# Interface mutations in a nanobody designed against a bacterial 2Fe-2S ferredoxin

The target was a bacterial 2Fe-2S ferredoxin: MDALSTCIETLGLNKIQRHVFICADQTQPKCCDKATSLDAWAYLKRRLKELQLDIPTATNPAPIFRTKANCLRVCQQGPILVVYPDGVWYHSAVPQVIERIIQDHLIGNQIVQDYAFLVHPLSGLSAVAPPETSPPSDS

The starting nanobody, numbered sequentially rather than by an antibody scheme, was: QVQLQESGGGLVQAGGSLRLSCKASGIDVSRTFNTWYRQAPGKERELVALISSSGFIYTVDSVKGRFTISRDNVQNTVYLEMNNLKPEDTAVYYCNAFDDSTDGDYWGQGTQVTVSS

Computed backbone of the complex, before any changes:
């Protein structure tokens, strides 16, 4: 319990405004070869760290999380990269494209149109509501 | 044991050239993400240039067109060719290798570059 609370605060899990997923390290590399996808993943991870975007800081309290996914179910024109909740899906996300995504989209809030093949924001969905407080009959 | 050894630094006049070398042992640079950083006294370390494991190169705007990173996978060495040097390029230059498969983050000891006006 305290260990998980420490993780939440240290990583800023309750402050995330964006989460980047990239298809990499597939056992069967259908979207692109494994070496290409791992290079893209390493680039994304390293550059977000260098820019201090992957941790909460005084000047940037909303970290950008990133996850390597073995499959994003789009099995062509990889590496495939998606930014949530923006819902922007990118093809051909090699390091050159990832640098543009970081600078233009993640920092500058402008979609990299040349490589975006779908824009479907995650908005308008109901959040899971906390349970309502019950009358004191549950005792 | 992973070791990175920088060499090639020194004193040079403005407009001059230097070539930095970073010899690696205990790690195969062909499978790593390699970066040159620099740090001037009293300033934060800053990225200069990088080369990904696939050979993609990124160079910061302040040195673009003047500095070139390269990697020789046979010699297991990373280079930084620095041309048209300026006094603001004066710094300690550090070689870094990052191995994503192990989260290994390895640093050299640095080499001083001093550009006189």
């Amino acid at each position: 319990m305290d260990a998980l609370s420490t993780c939440i605060e240290t990583l800023g899990l309750n402050k995330i405004q964006r989460h980047v997923f990239i298809c990499a390290d597939q056992t069967q590399p259908k979207c692109c070869d494994k070496a290409t996808s791992l290079d893209a993943w390493a680039y994304l991870k390293r550059r977000l760290k260098e820019l201090q975007l992957d941790i909460p800081t005084a000047t940037n309290p909303a970290p950008i999380f990133r996850t390597k996914a073995n499959c994003l179910r789009v099995c062509q024109q990889g590496p495939i990269l998606v930014v949530y909740p923006d819902g922007v899906w990118y093809h051909s996300a090699v390091p050159q494209v990832i640098e543009r995504i970081i600078q233009d989209h993640l920092i500058g809030n402008q979609i990299v149109q040349d490589y975006a093949f779908l824009v479907h924001p995650l908005s308008g969905l109901s959040a899971v509501a906390p349970p309502e407080t019950s009358p004191p009959s549950d005792s | 044991q992973v070791q990175l050894q920088e060499s090639g630094g020194g004193l040079v006049q403005a407009g001059g050239s230097l070539r930095l070398s970073c010899k690696a042992s205990g790690i195969d640079v062909s499978r790593t993400f390699n970066t040159w950083y620099r740090q001037a006294p009293g300033k934060e370390r800053e990225l200069v240039a990088l080369i990904s494991s696939s050979g993609f190169i990124y160079t910061v705007d302040s040195v673009k067109g003047r500095f070139t990173i390269s990697r020789d996978n046979v010699q297991n060495t990373v280079y930084l060719e620095m041309n048209n040097l300026k006094p603001e390029d004066t710094a300690v230059y550090y070689c870094n290798a990052f191995d994503d498969s192990t989260d290994g983050d390895y640093w050299g000891q640095g080499t001083q570059v001093t550009v006189s006006s």

All structures and outcomes described here were computed, and none was measured in an experiment.

## 1. S53A

The first mutation, S53A, removed a hydroxyl from the binder's CDR2, where Ser53 hydrogen-bonded to target Asp39 through both side chain and backbone. With alanine in the sequence, predicted affinity was higher, and the variant became the working design. Ala53 only grazed Asp39, so the contacts did not explain the gain. Binder Ser52 and Ser54 also bonded to that carboxylate, and a third hydroxyl may have cost more to desolvate than it returned.

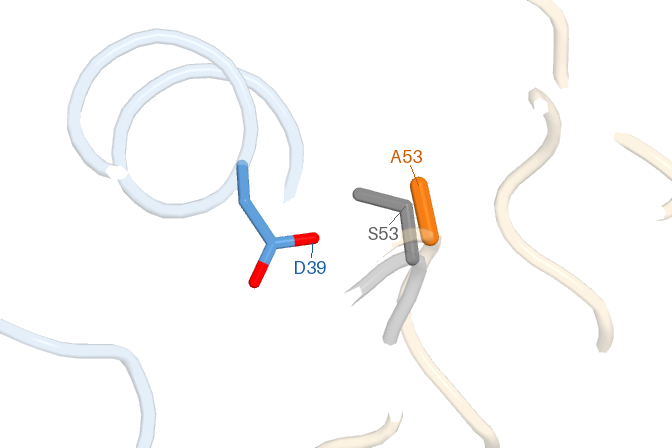
S53A is shown beside target Asp39, with the old side chain in gray, the new one in orange and the target in blue. Throughout, dashed lines are the polar contacts of just the one model drawn; only those that persist from model to model count as bonds in the text.

## 2. D100R

D100R reversed the charge of Asp100 in CDR3, which lay against target Ala42 and formed a salt bridge with target Lys45. Compared with the working design, the variant was predicted to bind worse and was set aside. Arg100 paired with target Asp39 and hydrogen-bonded to the backbone of target Ala35. In this setting, the new bonds apparently did not repay the loss of the Lys45 bridge.

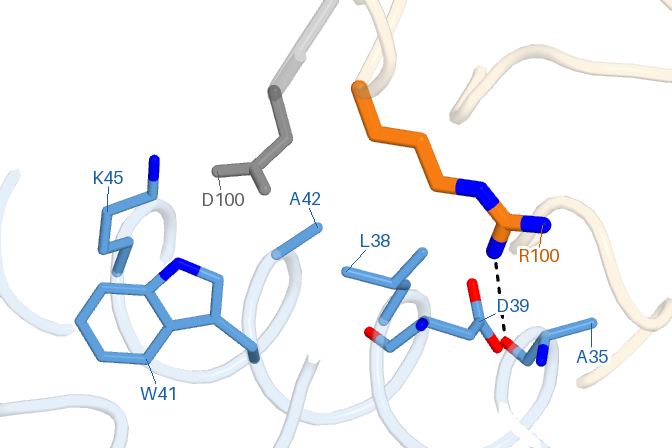
D100R is shown with target Ala35, Leu38, Asp39, Trp41, Ala42 and Lys45.

## 3. N96G

N96G deleted the side chain of Asn96, a CDR3 residue hydrogen-bonded to target Arg46. The computed verdict was a loss, and asparagine was retained. Gly96 made no lasting contact with the target. The missing bond was the simplest explanation, although glycine may also have loosened the base of the loop.

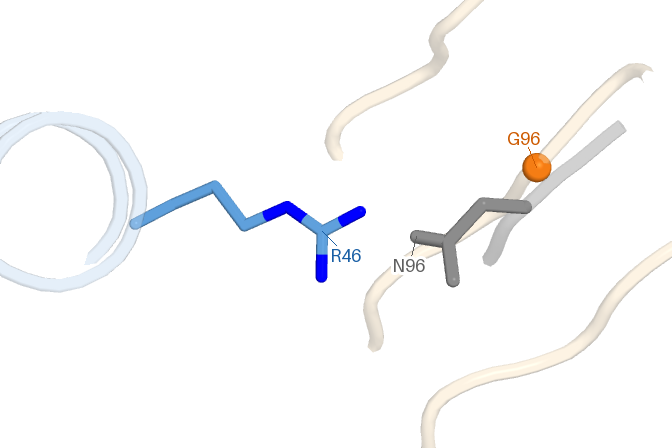
N96G is shown beside target Arg46.

## 4. S52G

Ser52 in CDR2 donated a hydrogen bond to target Asp39. Applied to the working design, S52G yielded a binder of about the same predicted affinity and was not adopted.

Gly52 scarcely reached Asp39, and the nanobody shifted. Binder Phe33 left target Arg46 and met target Asp39 and Pro95, while binder Tyr37 came against Arg46. Binder Ser54 and Phe56 lost their packing against target Asp39 and Tyr43, respectively. The hydroxyl seemed dispensable, perhaps because the rearrangement compensated for it.

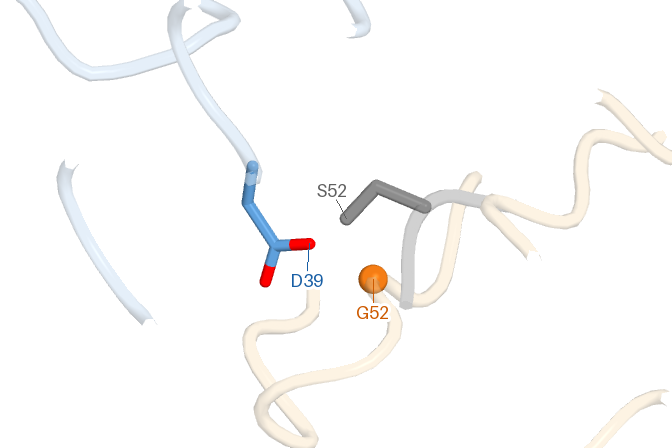
S52G is shown beside target Asp39.

## 5. S52H

S52H replaced the same serine, still bonded to target Asp39, with an imidazole-bearing side chain. Once histidine was present, predicted affinity was lower, and the working design kept serine.

His52 rested against target Asp39 and Tyr43, and binder Phe33 gained contact with target Arg47. However, binder Ser54 lost its hydrogen bonds to Asp39, and binder Asp103 lost its salt bridge to target Lys45. The ring probably crowded a turn that needed to approach Asp39 closely.

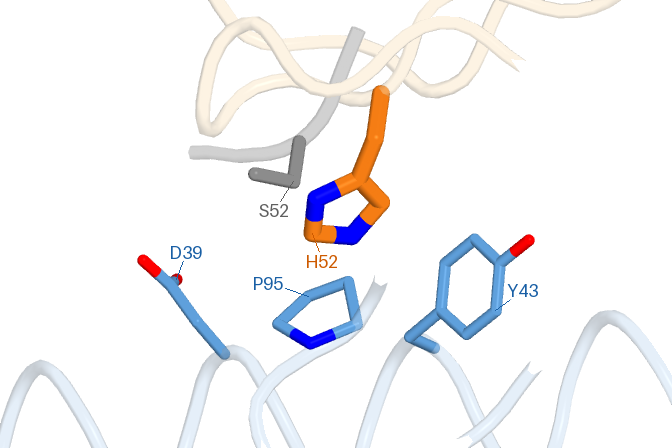
S52H is shown with target Asp39, Tyr43 and Pro95.

## 6. F98Y

F98Y added a hydroxyl to Phe98 in CDR3, whose ring lay across target Lys45 and Arg46. Relative to the working design, the variant was predicted to bind better and was carried forward. Tyr98 preserved that packing and added a hydrogen bond to Lys45. Aromatic rings suit the long, positively charged side chains of lysine and arginine, and tyrosine likely supplied a polar contact without sacrificing this fit.

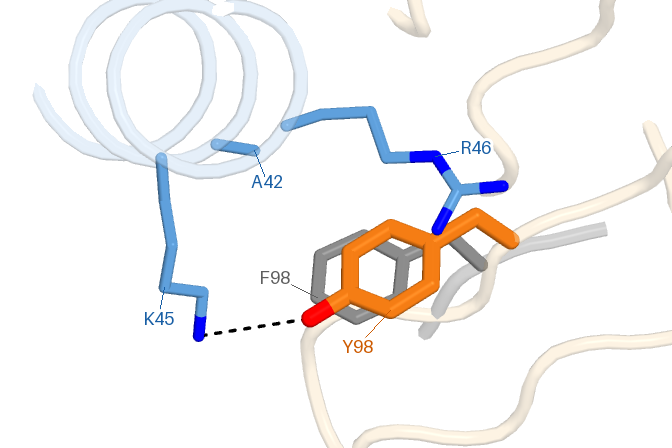
F98Y is shown with target Ala42, Lys45 and Arg46.

## 7. Y58V

Y58V substituted a small branched side chain for Tyr58 in CDR2, which leaned on target Glu99. The prediction was a gain, and this variant became the working design.

The nanobody repositioned, and Val58 nestled among target Tyr43, Pro95, Gln96 and Glu99. Binder Phe33 moved from target Arg46 onto Asp39 and Ala42, and framework Leu47 reached target Arg47. Target Asp39 lost a backbone hydrogen bond from binder Ala53 and packing from binder Ser54. The smaller residue thus touched more of the target, suggesting that tyrosine had held CDR2 away from the patch between two helices.

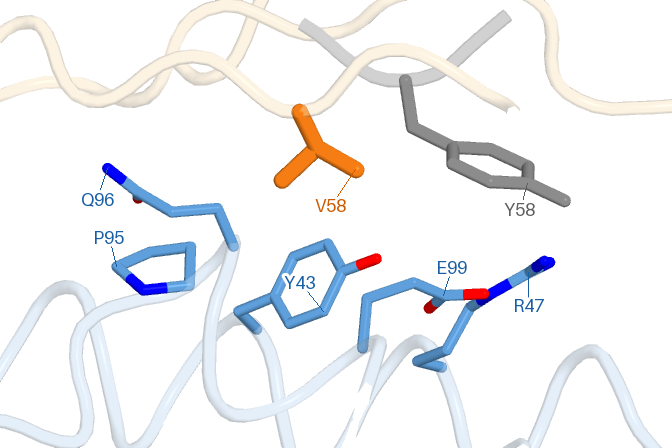
Y58V is shown with target Tyr43, Arg47, Pro95, Gln96 and Glu99.

## 8. F33I

Phe33 in CDR1 now covered target Asp39, Ala42 and Tyr43. Introducing F33I gave a binder modelled as roughly equivalent to the working design, which stayed unchanged.

Ile33 contacted target Ala42 and Arg46. Binder Leu47 moved from target Arg47 to Glu50, and binder Ser52 exchanged its contacts with target Asp39 for packing against Tyr43 and Pro95. These trades appeared to balance, implying that position 33 did not strictly need an aromatic ring.

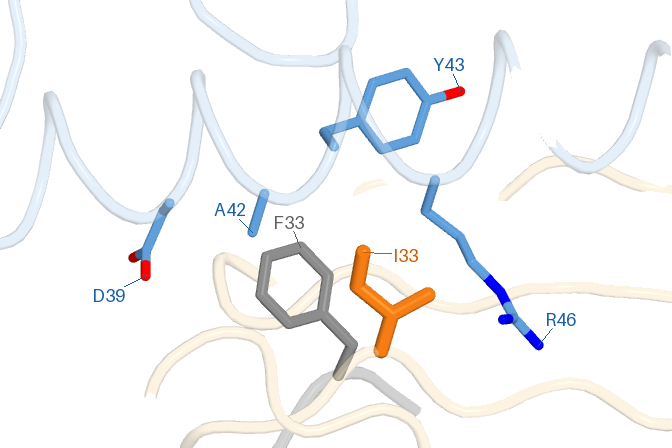
F33I is shown with target Asp39, Ala42, Tyr43 and Arg46.

## 9. L50G and I57V

This variant combined L50G and I57V in CDR2, where Leu50 rested on target Tyr43 and Ile57 only brushed target Gln96. With both mutations in place, predicted affinity fell, and neither was kept.

Gly50 had no stable contact, while Val57 remained peripheral. Binder Phe33 left target Asp39 and Ala42 for Pro95, and the backbone of binder Thr59 bonded to Gln96. Uncovering Tyr43 was the more plausible cause, but the two mutations were not tested separately.

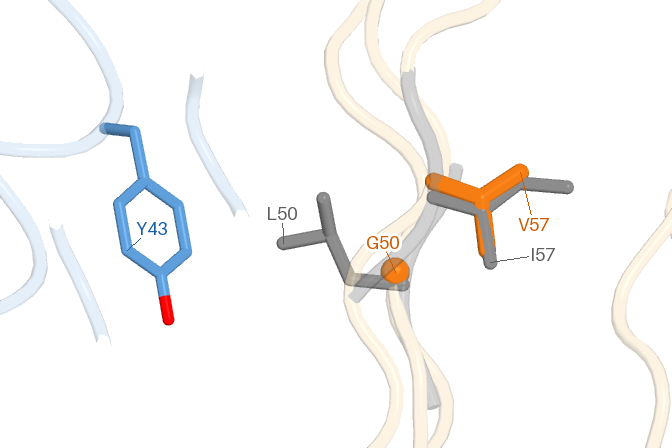
The L50G and I57V variant is shown with target Tyr43.

## 10. F56Y

F56Y added a hydroxyl to Phe56 in CDR2, which by now lay over target Thr36, Val94 and Pro95. The variant was predicted to bind about as well as the working design, and phenylalanine stayed. Tyr56 kept the packing and hydrogen-bonded to Thr36. That bond may merely have replaced similar bonds to water.

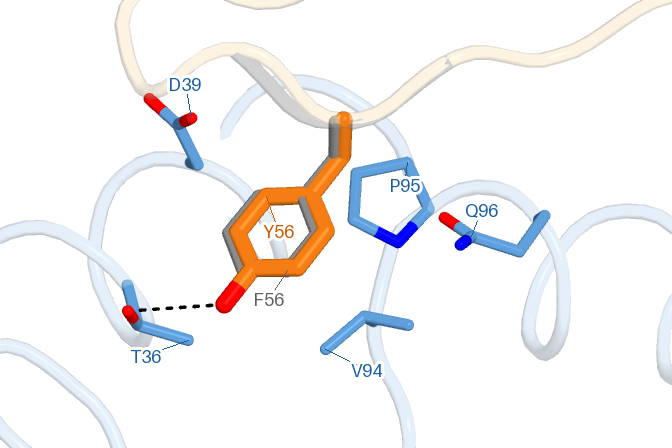
F56Y is shown with target Thr36, Asp39, Val94, Pro95 and Gln96.

## 11. V58E

V58E introduced a carboxylate where binder Val58 sat among target Tyr43, Pro95, Gln96 and Glu99. The computed result was a large loss, and the variant was discarded.

Glu58 retained only a glancing contact with Tyr43, and the nanobody moved. Binder Phe33 returned to target Arg46 from Asp39 and Ala42, binder Leu47 left target Arg47, and binder Ala53 and Ser54 recovered their earlier contacts with Asp39. This largely reversed the rearrangement seen with Y58V. The cost of burying a charge, together with repulsion from target Glu99, probably drove the side chain out of the patch.

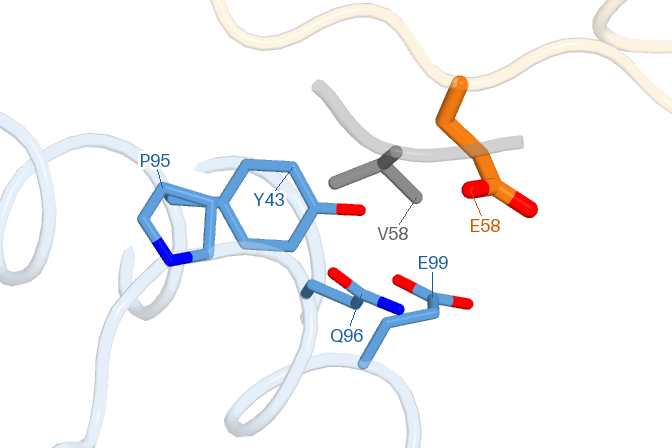
V58E is shown with target Tyr43, Pro95, Gln96 and Glu99.

## 12. Y98W and D100R

Y98W and D100R were made together in CDR3. At this stage Tyr98 packed only against target Arg46, while Asp100 touched target Ala42 and bridged to target Lys45. The pair yielded a binder predicted to be tighter, and both mutations entered the working design.

Trp98 spanned Ala42 and Arg46, and Arg100 lay along target Leu38 and Ala42 without a salt bridge. The broad indole and the aliphatic stem of arginine may together have covered more of the helix. D100R alone had been unfavorable, but in an earlier pose and with different contacts. Tryptophan might therefore have outweighed a costly arginine, or the new setting might have made arginine useful; neither could be credited alone.

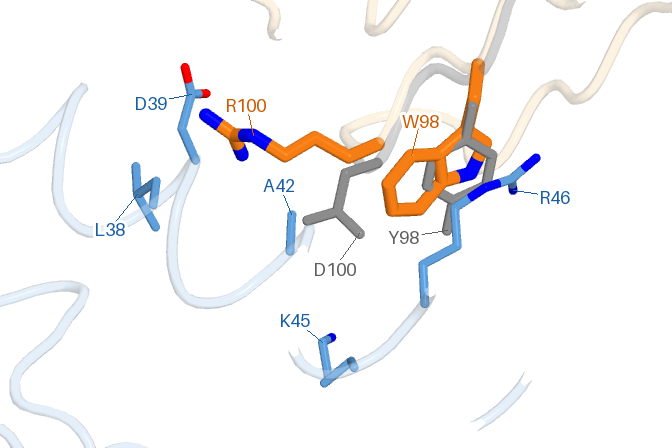
Y98W and D100R are shown with target Leu38, Asp39, Ala42, Lys45 and Arg46.

## 13. F33L and V58T

F33L altered the CDR1 residue covering target Asp39, Ala42 and Tyr43, while V58T altered the CDR2 residue facing target Tyr43, Pro95, Gln96 and Glu99. Once both were in the sequence, predicted affinity was far lower, and the pair was dropped.

No reliable binding arrangement emerged, so new contacts could not be assigned. Threonine replaces a valine methyl with a hydroxyl, which may have been unwelcome where glutamate had also fared poorly. The earlier tolerance of isoleucine at position 33 did not, however, exclude a penalty from leucine.

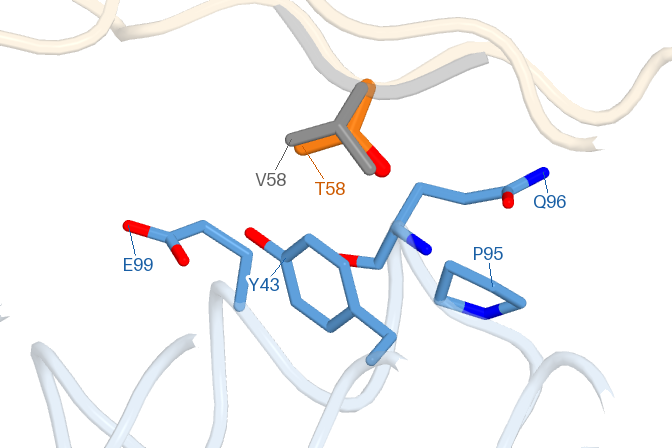
V58T is shown with target Tyr43, Pro95, Gln96 and Glu99, with the variant superimposed on the earlier design's pose.

## 14. L50I and S52L

L50I and S52L changed two CDR2 residues: Leu50, which contacted target Tyr43, and Ser52, which touched and hydrogen-bonded to target Asp39. Against the working design, the variant was predicted to bind far worse and was not retained.

Ile50 still met Tyr43, while Leu52 pressed against target Asp39, Tyr43 and Pro95 without the hydrogen bond. Binder Thr59 gained a backbone bond to target Gln96, but binder Arg100 lost target Leu38 and Ala42. Crowding at position 52 would agree with the histidine and glycine results, although the altered branching at position 50 could also have contributed.

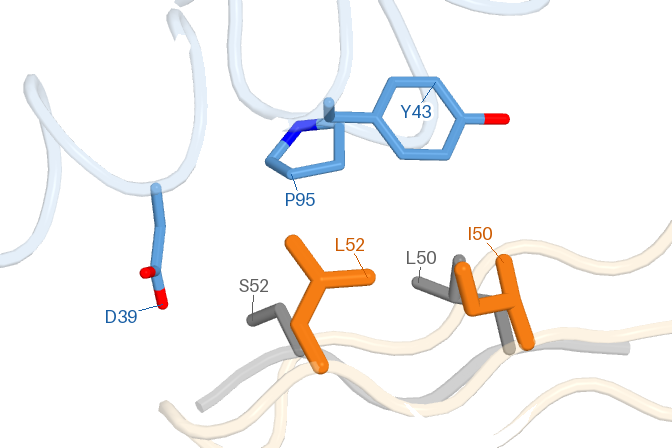
L50I and S52L are shown with target Asp39, Tyr43 and Pro95.

## 15. V58I

V58I added one carbon to binder Val58, amid target Tyr43, Pro95, Gln96 and Glu99. The modelled verdict was a loss, so valine remained. Ile58 touched the same residues, and binder Phe56 gained contact with Gln96. These contacts did not account for the decline, though a site closely matched to the size of valine would.

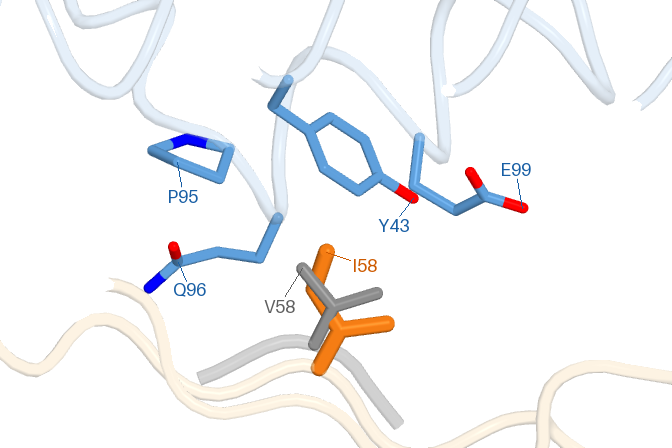
V58I is shown with target Tyr43, Pro95, Gln96 and Glu99.

## 16. L50P

L50P placed proline where binder Leu50 rested on target Tyr43. The mutation produced a binder predicted to be looser and was rejected. Pro50 still touched Tyr43, so no lost contact explained the result. Its short ring probably covered the tyrosine less fully, and its constrained backbone may have strained the strand leading into the CDR2 turn.

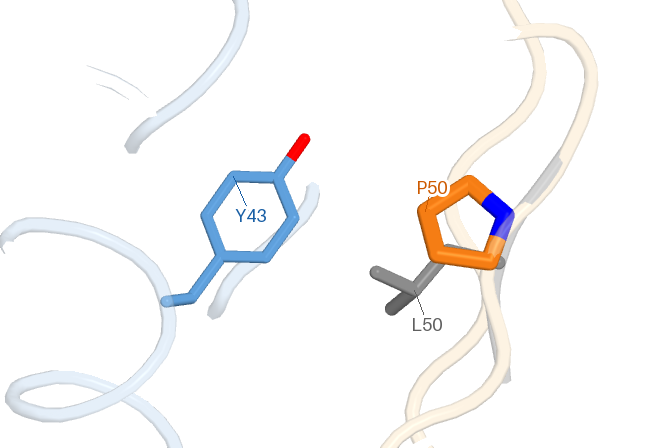
L50P is shown beside target Tyr43.

## The final design and the preferences of the target

The best design overall was variant 12: QVQLQESGGGLVQAGGSLRLSCKASGIDVSRTFNTWYRQAPGKERELVALISASGFIVTVDSVKGRFTISRDNVQNTVYLEMNNLKPEDTAVYYCNAWDRSTDGDYWGQGTQVTVSS

It differed from the starting nanobody by S53A, Y58V, F98W and D100R. It was predicted to bind far better than the start, and its interface was modelled with confidence.

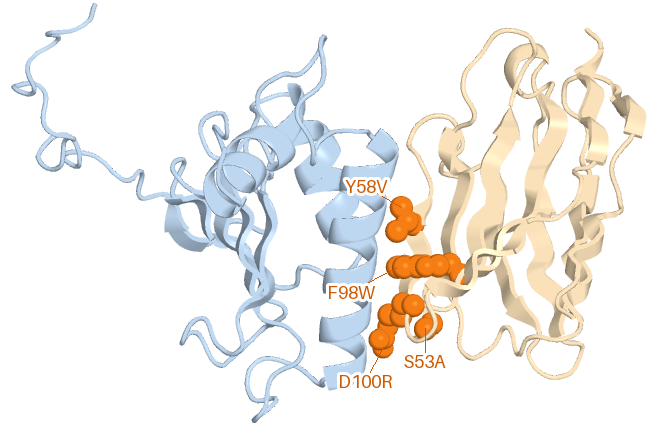
The final complex is shown with the target in pale blue, the binder in pale orange and the side chains that differ from the start as orange spheres.

The predictions favored well-fitted nonpolar side chains around target Tyr43 and Pro95. Valine was the best residue tried at binder position 58, and no variant that replaced Leu50 matched the design it came from. Binder position 33 accepted phenylalanine or isoleucine, and position 56 accepted phenylalanine or tyrosine. Beside target Asp39, small binder residues were preferred: serine or glycine at 52 and alanine at 53, with Ser54 supplying hydrogen bonds.

Around target Ala42 and Arg46, the predictions favored keeping binder Asn96 as a hydrogen-bond partner and placing a large aromatic residue at 98, with Arg100 appearing in an improved design only alongside Trp98. Binder Tyr37, Leu47 and Asp105 contacted target Glu50, Arg47 and Arg46, respectively, but were never varied.

The predictions disfavored negative charge or extra bulk at binder position 58, large side chains at 52, proline and probably glycine at 50, and removal of the side chain at 96. An added hydrogen bond or salt bridge did not reliably raise predicted affinity, which seemed to depend more on side chains whose size and shape fitted the target's helices.